# Editing a nanobody against a Sphingomonas XRE family regulator

We began with a nanobody modelled against an XRE family transcriptional regulator from Sphingomonas. Every structure and every change in binding here was computed, not measured.

Target: MTAPPRARLVITADMARKNLGAIAAERGITLTSLSALLGRSAAYMQQYVQRGSPKWLDPDDRLLLAKHLQVDERLLGARDPWTPGEG

Starting nanobody: QVQLQESGGGLVEAGGSLRLSCLGSGLVSSLFIMGWFRQAPGKEREFVASISRVDGSTNYADSVKGRFTISRDNAKNTVYLQMSSLKPEDTAVYYCAGLGLRELEVWGQGTQVTVSS

Numbering runs sequentially along each chain, not by an antibody scheme.

The binder's CDR1 lay against the target's helices, and framework phenylalanines covered the target's loop from Ala7 to Val10. CDR2 formed salt bridges with target Lys18 and Glu26, while CDR3 reached target Arg74 and Leu75. Each trial edited the best design so far, the parent.

## Asn59Pro/Ala97Glu

The Asn59Pro/Ala97Glu variant looked, in prediction, like neither a better nor a worse binder than the parent. Pro59 traded the target's Thr12 for Val10 and Met15. Glu97 reached target Ala7, but binder Phe37 lost it. The gains and losses may have cancelled, and the parent stayed.

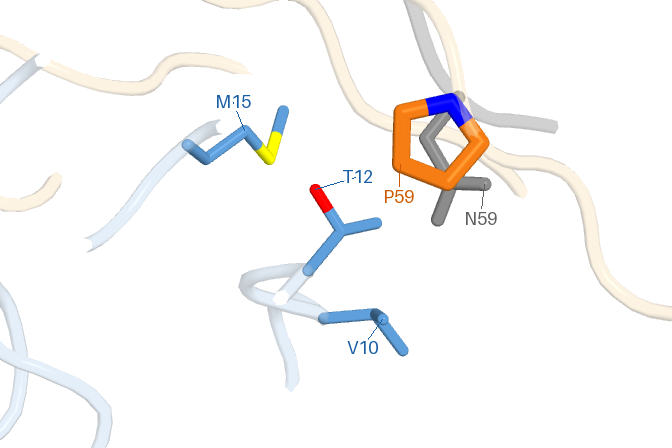
Asn59Pro near target Val10, Thr12 and Met15, with the old side chain gray, the new one orange and target residues blue. Only one of the repeated predictions is pictured each time, with dashes for its possible hydrogen bonds; the discussion ignores those that don't recur across predictions.

## Ile33Ser

With Ile33Ser, the binder was predicted to bind less avidly. In CDR1, Ile33 had rested against the target's Leu9, Ile11 and Met15, and the variant had no reliable pose. A small, polar serine probably covered that greasy patch poorly.

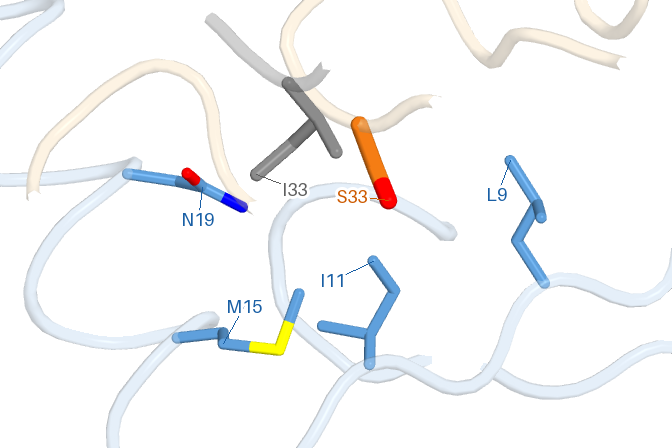
Ile33Ser near target Leu9, Ile11, Met15 and Asn19.

## Phe32Trp/Ser57Thr/Gly100Phe

With Phe32Trp/Ser57Thr/Gly100Phe, binding was expected to decrease. Phe32 had lain on target Asn19, Ile23 and Leu75, whereas Ser57 and Gly100 only brushed the target. The variant's placement was uncertain, so the contacts could not identify a culprit.

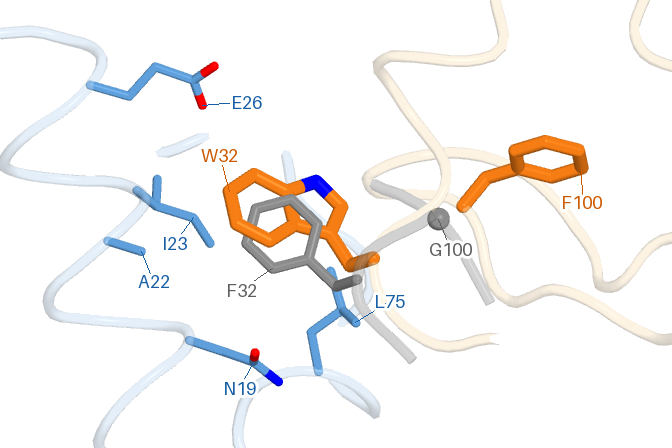
Phe32Trp and Gly100Phe near target Asn19, Ile23 and Leu75.

## Val54Gln/Thr58Met/Gly100Tyr

The binder with Val54Gln/Thr58Met/Gly100Tyr fell far below the parent in prediction. Val54, in CDR2, had nestled against target Lys18 and Ala22, while Thr58 had no lasting contact. Polar glutamine may have suited that helix face poorly, but with combined edits and no dependable pose, this remained a guess.

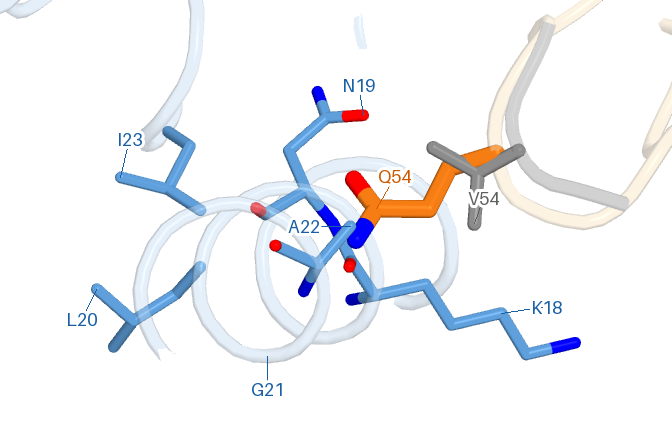
Val54Gln laid onto the earlier design's pose, near target Lys18 and Ala22.

## Ser57Gly/Leu101Arg

The Ser57Gly/Leu101Arg variant looked like a worse binder in the model. Leu101, in CDR3, had sat against target Ile23 and Val71, its backbone hydrogen-bonded to that of target Asp72. No convincing pose emerged. A charge in that nonpolar spot was plausibly costly, though Gly57 could also have contributed.

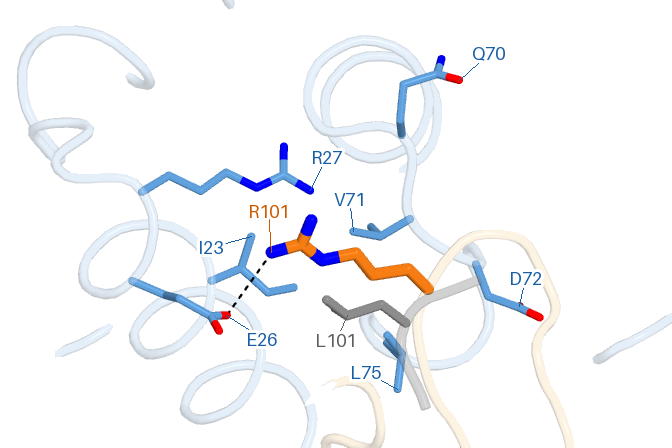
Leu101Arg near target Ile23, Val71 and Asp72.

## Asn59Phe/Arg102Ile

With Asn59Phe/Arg102Ile, the binder was predicted to bind much as before. Phe59 kept the target's Thr12 and added Val10, while Ile102 gave up arginine's contact with target Gln70. One change may have offset the other, and the parent stayed.

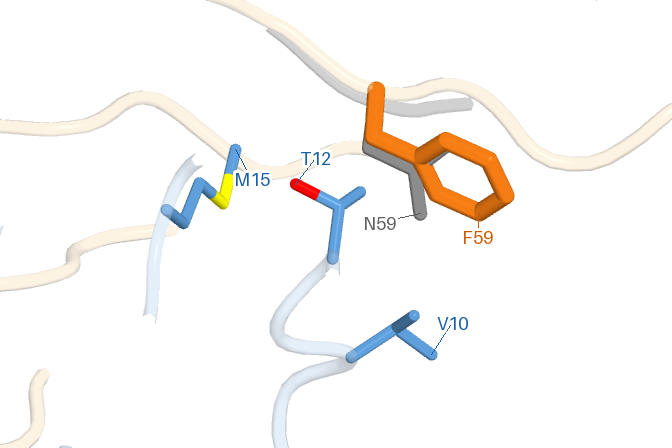
Asn59Phe near target Val10, Thr12 and Met15.

## Ile33Phe/Arg53Asn/Leu101Val

With Ile33Phe/Arg53Asn/Leu101Val, binding was expected to drop sharply. Neutral asparagine could not replace Arg53's salt bridge to target Glu26, and the other edits reshaped well-seated hydrophobic side chains. Any of these might explain why the variant could not be placed reliably.

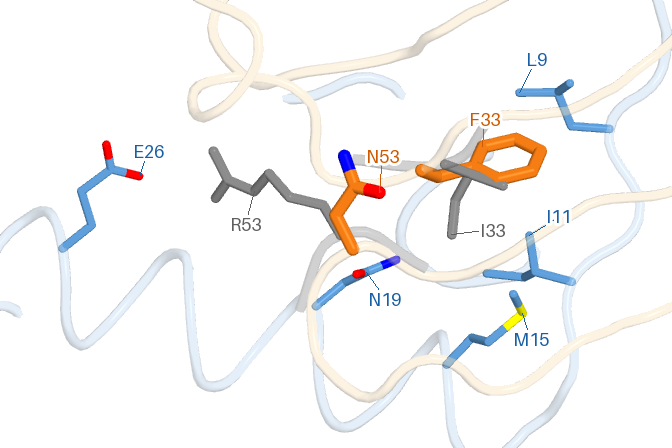
Ile33Phe and Arg53Asn near target Leu9, Ile11, Met15 and Glu26.

## Phe32Trp/Gly100Phe/Glu103Gly

The binder with Phe32Trp/Gly100Phe/Glu103Gly was predicted to outbind the parent by a wide margin, and replaced it. Tryptophan's larger ring kept phenylalanine's contacts and extended along the target helix to Ala22 and Glu26. Phe100 only grazed target Leu75. Where Glu103 had hardly engaged, Gly103 made a backbone hydrogen bond to target Arg74. Elsewhere, binder Ser50 and Asn59 gained hydrogen bonds to the backbone of target Val10, while Ile33 lost target Met15.

Recall that Trp32 and Phe100 had fared poorly alongside Thr57 and Glu103. So their context mattered: Gly103 may have helped, Thr57 may have hurt, or both.

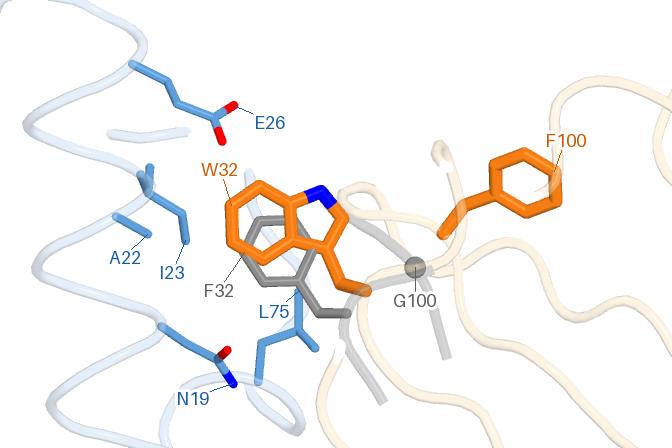
Phe32Trp and Gly100Phe near target Ala22, Ile23, Glu26 and Leu75.

## Leu99Ile/Arg102Thr

The Leu99Ile/Arg102Thr variant looked like a worse binder in prediction. Ile99 met target Leu9 instead of Arg74 and Leu75. In this parent, Arg102 had hydrogen-bonded to target Gln70 and leaned on Pro84, whereas the shorter threonine merely skimmed Asp72. Either loss could have loosened CDR3.

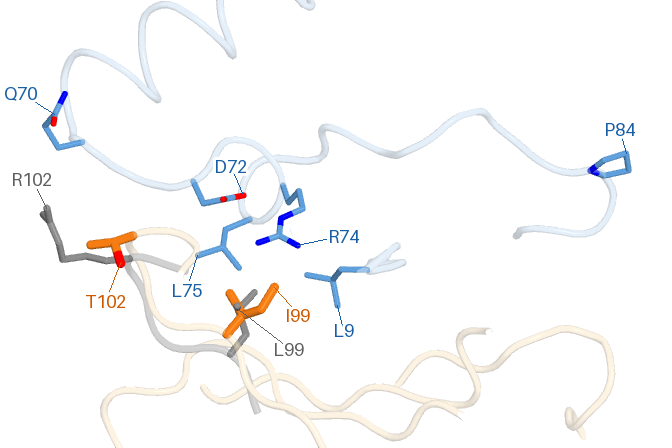
Leu99Ile and Arg102Thr near target Leu9, Gln70, Arg74, Leu75 and Pro84.

## Ser50Ala/Phe100Tyr

With Ser50Ala/Phe100Tyr, the binder was predicted to bind more avidly, and both edits were kept. Ala50, in CDR2, lost serine's hydrogen bond to the backbone of target Val10, and Tyr100 touched target Leu75 as lightly as phenylalanine had. The contacts did not explain the gain.

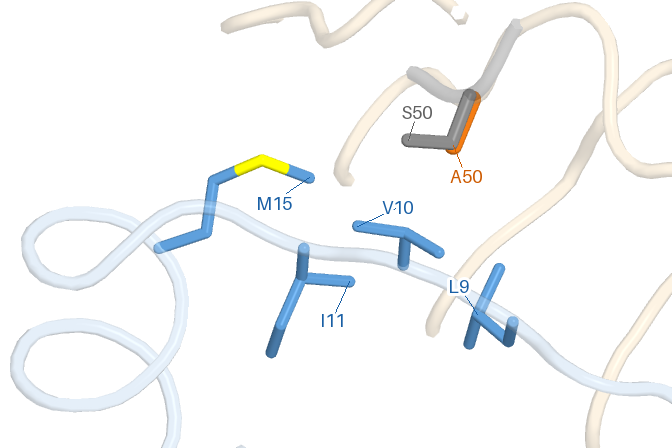
Ser50Ala near target Leu9 and Val10.

## Gly103Tyr

With Gly103Tyr, binding was expected to decrease. Tyrosine lay against target Val71, Asp72, Trp82 and Pro84 and hydrogen-bonded to Val71's backbone. But the backbone bond to target Arg74 disappeared, and binder Arg102 lost Pro84. Glycine's flexibility may have mattered more than the added surface.

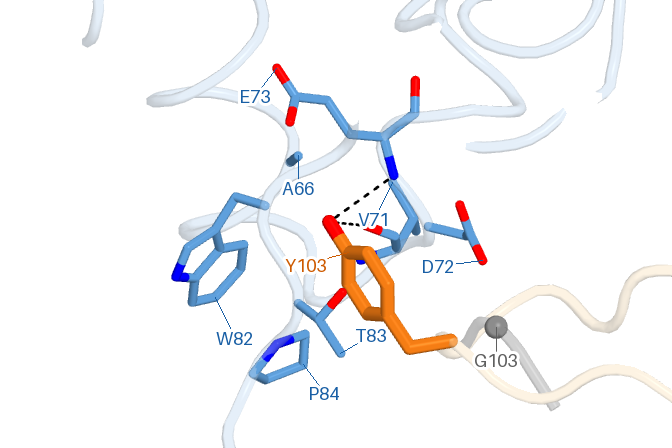
Gly103Tyr near target Val71, Asp72, Trp82 and Pro84.

## Ile33Asp/Asp55Lys

The binder with Ile33Asp/Asp55Lys badly underperformed the parent in prediction. Aspartate put a charge where Ile33 had met target Leu9, and lysine replaced Asp55's salt bridge to target Lys18 with a like charge. Both probably hurt, although no trustworthy pose was available to show it.

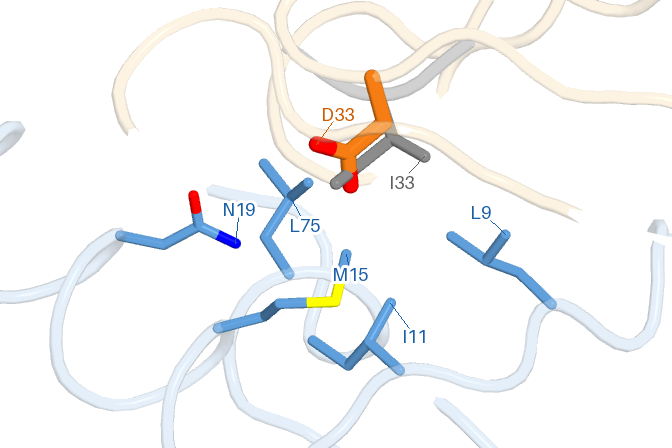
Ile33Asp laid onto the earlier design's pose, near target Leu9, Ile11 and Met15.

## Asn59Leu

The Asn59Leu variant looked like a better binder in the model and became the parent. Asn59 had touched target Thr12 and hydrogen-bonded to Val10's backbone. Leucine settled against target Met15 instead, and binder Phe47 lost Val10. A flexible nonpolar side chain plausibly suited methionine. Proline and phenylalanine had brought no net gain here, but they came with other edits on an earlier parent.

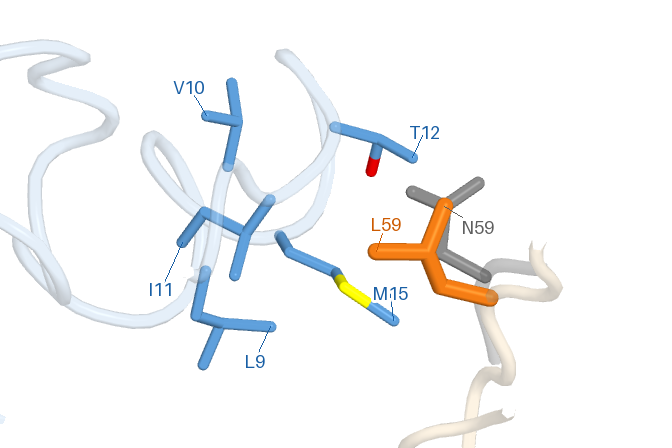
Asn59Leu near target Val10, Thr12 and Met15.

## Ile33Asp/Arg102Trp

With Ile33Asp/Arg102Trp, the binder was predicted to bind far less avidly. Ile33 had covered target Leu9 and Arg102 had rested on Pro84, and the variant found no clear position. Aspartate beside a hydrophobic patch was again suspect, though tryptophan's share was unknown.

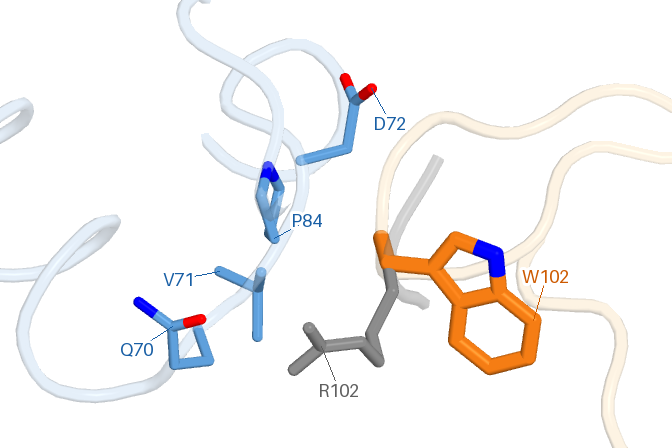
Arg102Trp laid onto the earlier design's pose, near target Gln70 and Pro84.

## Asp55Leu/Gly103Glu

With Asp55Leu/Gly103Glu, binding was expected to fall steeply. Leucine could not form a salt bridge with target Lys18, and restoring Glu103 may have disturbed the backbone bond to target Arg74. The pose was too uncertain to separate these effects.

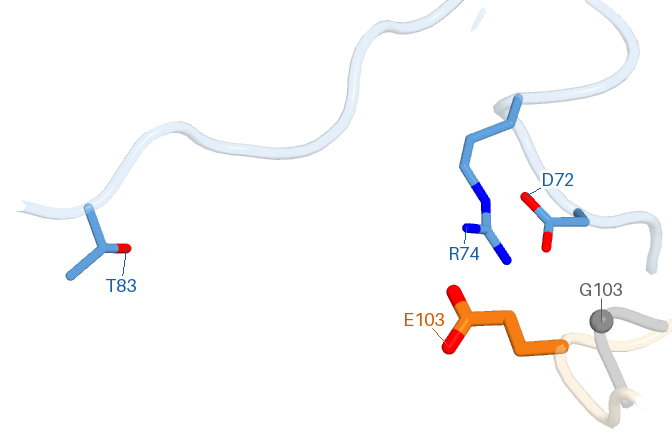
Gly103Glu near target Asp72, Arg74 and Thr83.

## Leu99Tyr/Glu105Asp

The binder with Leu99Tyr/Glu105Asp trailed far behind the parent in prediction. Tyr99 kept target Arg74 but exchanged Leu75 for Leu9. Asp105 preserved the salt bridge to Arg74, yet lost glutamate's contacts with target Arg6 and Ala7, including a hydrogen bond to Ala7's backbone. Reach probably mattered as well as charge, though neither edit was tested alone.

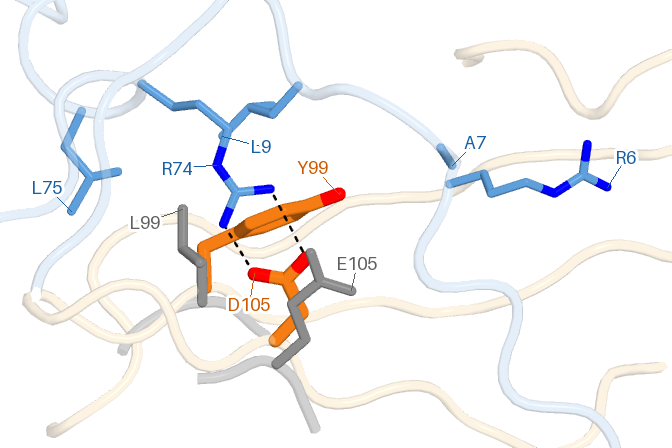
Glu105Asp and Leu99Tyr near target Arg6, Ala7, Leu9, Arg74 and Leu75.

## The resulting design

The best design carried Phe32Trp/Ser50Ala/Asn59Leu/Gly100Tyr/Glu103Gly. It was predicted to bind far better than the start, with a confidently modelled interface.

Final nanobody: QVQLQESGGGLVEAGGSLRLSCLGSGLVSSLWIMGWFRQAPGKEREFVAAISRVDGSTLYADSVKGRFTISRDNAKNTVYLQMSSLKPEDTAVYYCAGLYLRGLEVWGQGTQVTVSS

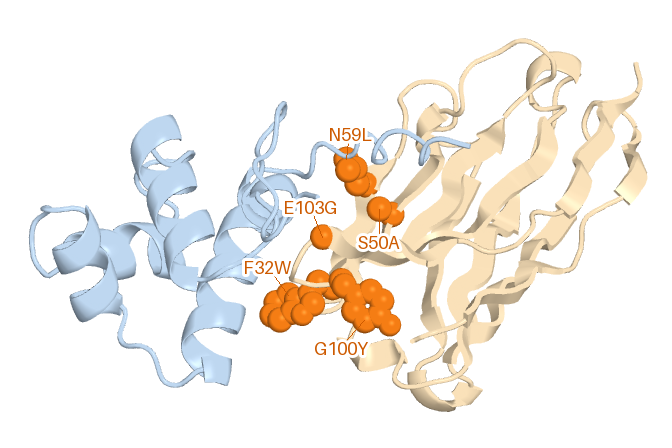
The final complex, with the target pale blue, the binder pale orange and side chains that differ from the start as orange spheres.

## What this target wants

The predictions favored hydrophobic cover from the binder: Trp32 along the target helix from Asn19 to Glu26, Ile33 on Leu9, Val54 on Ala22, Leu59 on Met15, Leu99 on Leu75, and Leu101 on Ile23 and Val71. Framework Phe37, Phe47 and Trp107 lined the target's N-terminal loop.

Around these, they favored matched charges, with binder Arg53, Asp55 and Glu105 facing target Glu26, Lys18 and Arg74, respectively. They also favored glycine at binder position 103, its backbone bonded to target Arg74. Ala50 and Tyr100 helped as a pair, for unclear reasons.

They argued against a polar residue at binder position 33 or a bulky one at 103. Less certainly, since those edits came in combinations, they argued against breaking the salt bridges, shortening Glu105, or replacing Leu99 or Leu101. More contact alone did not guarantee better predicted binding.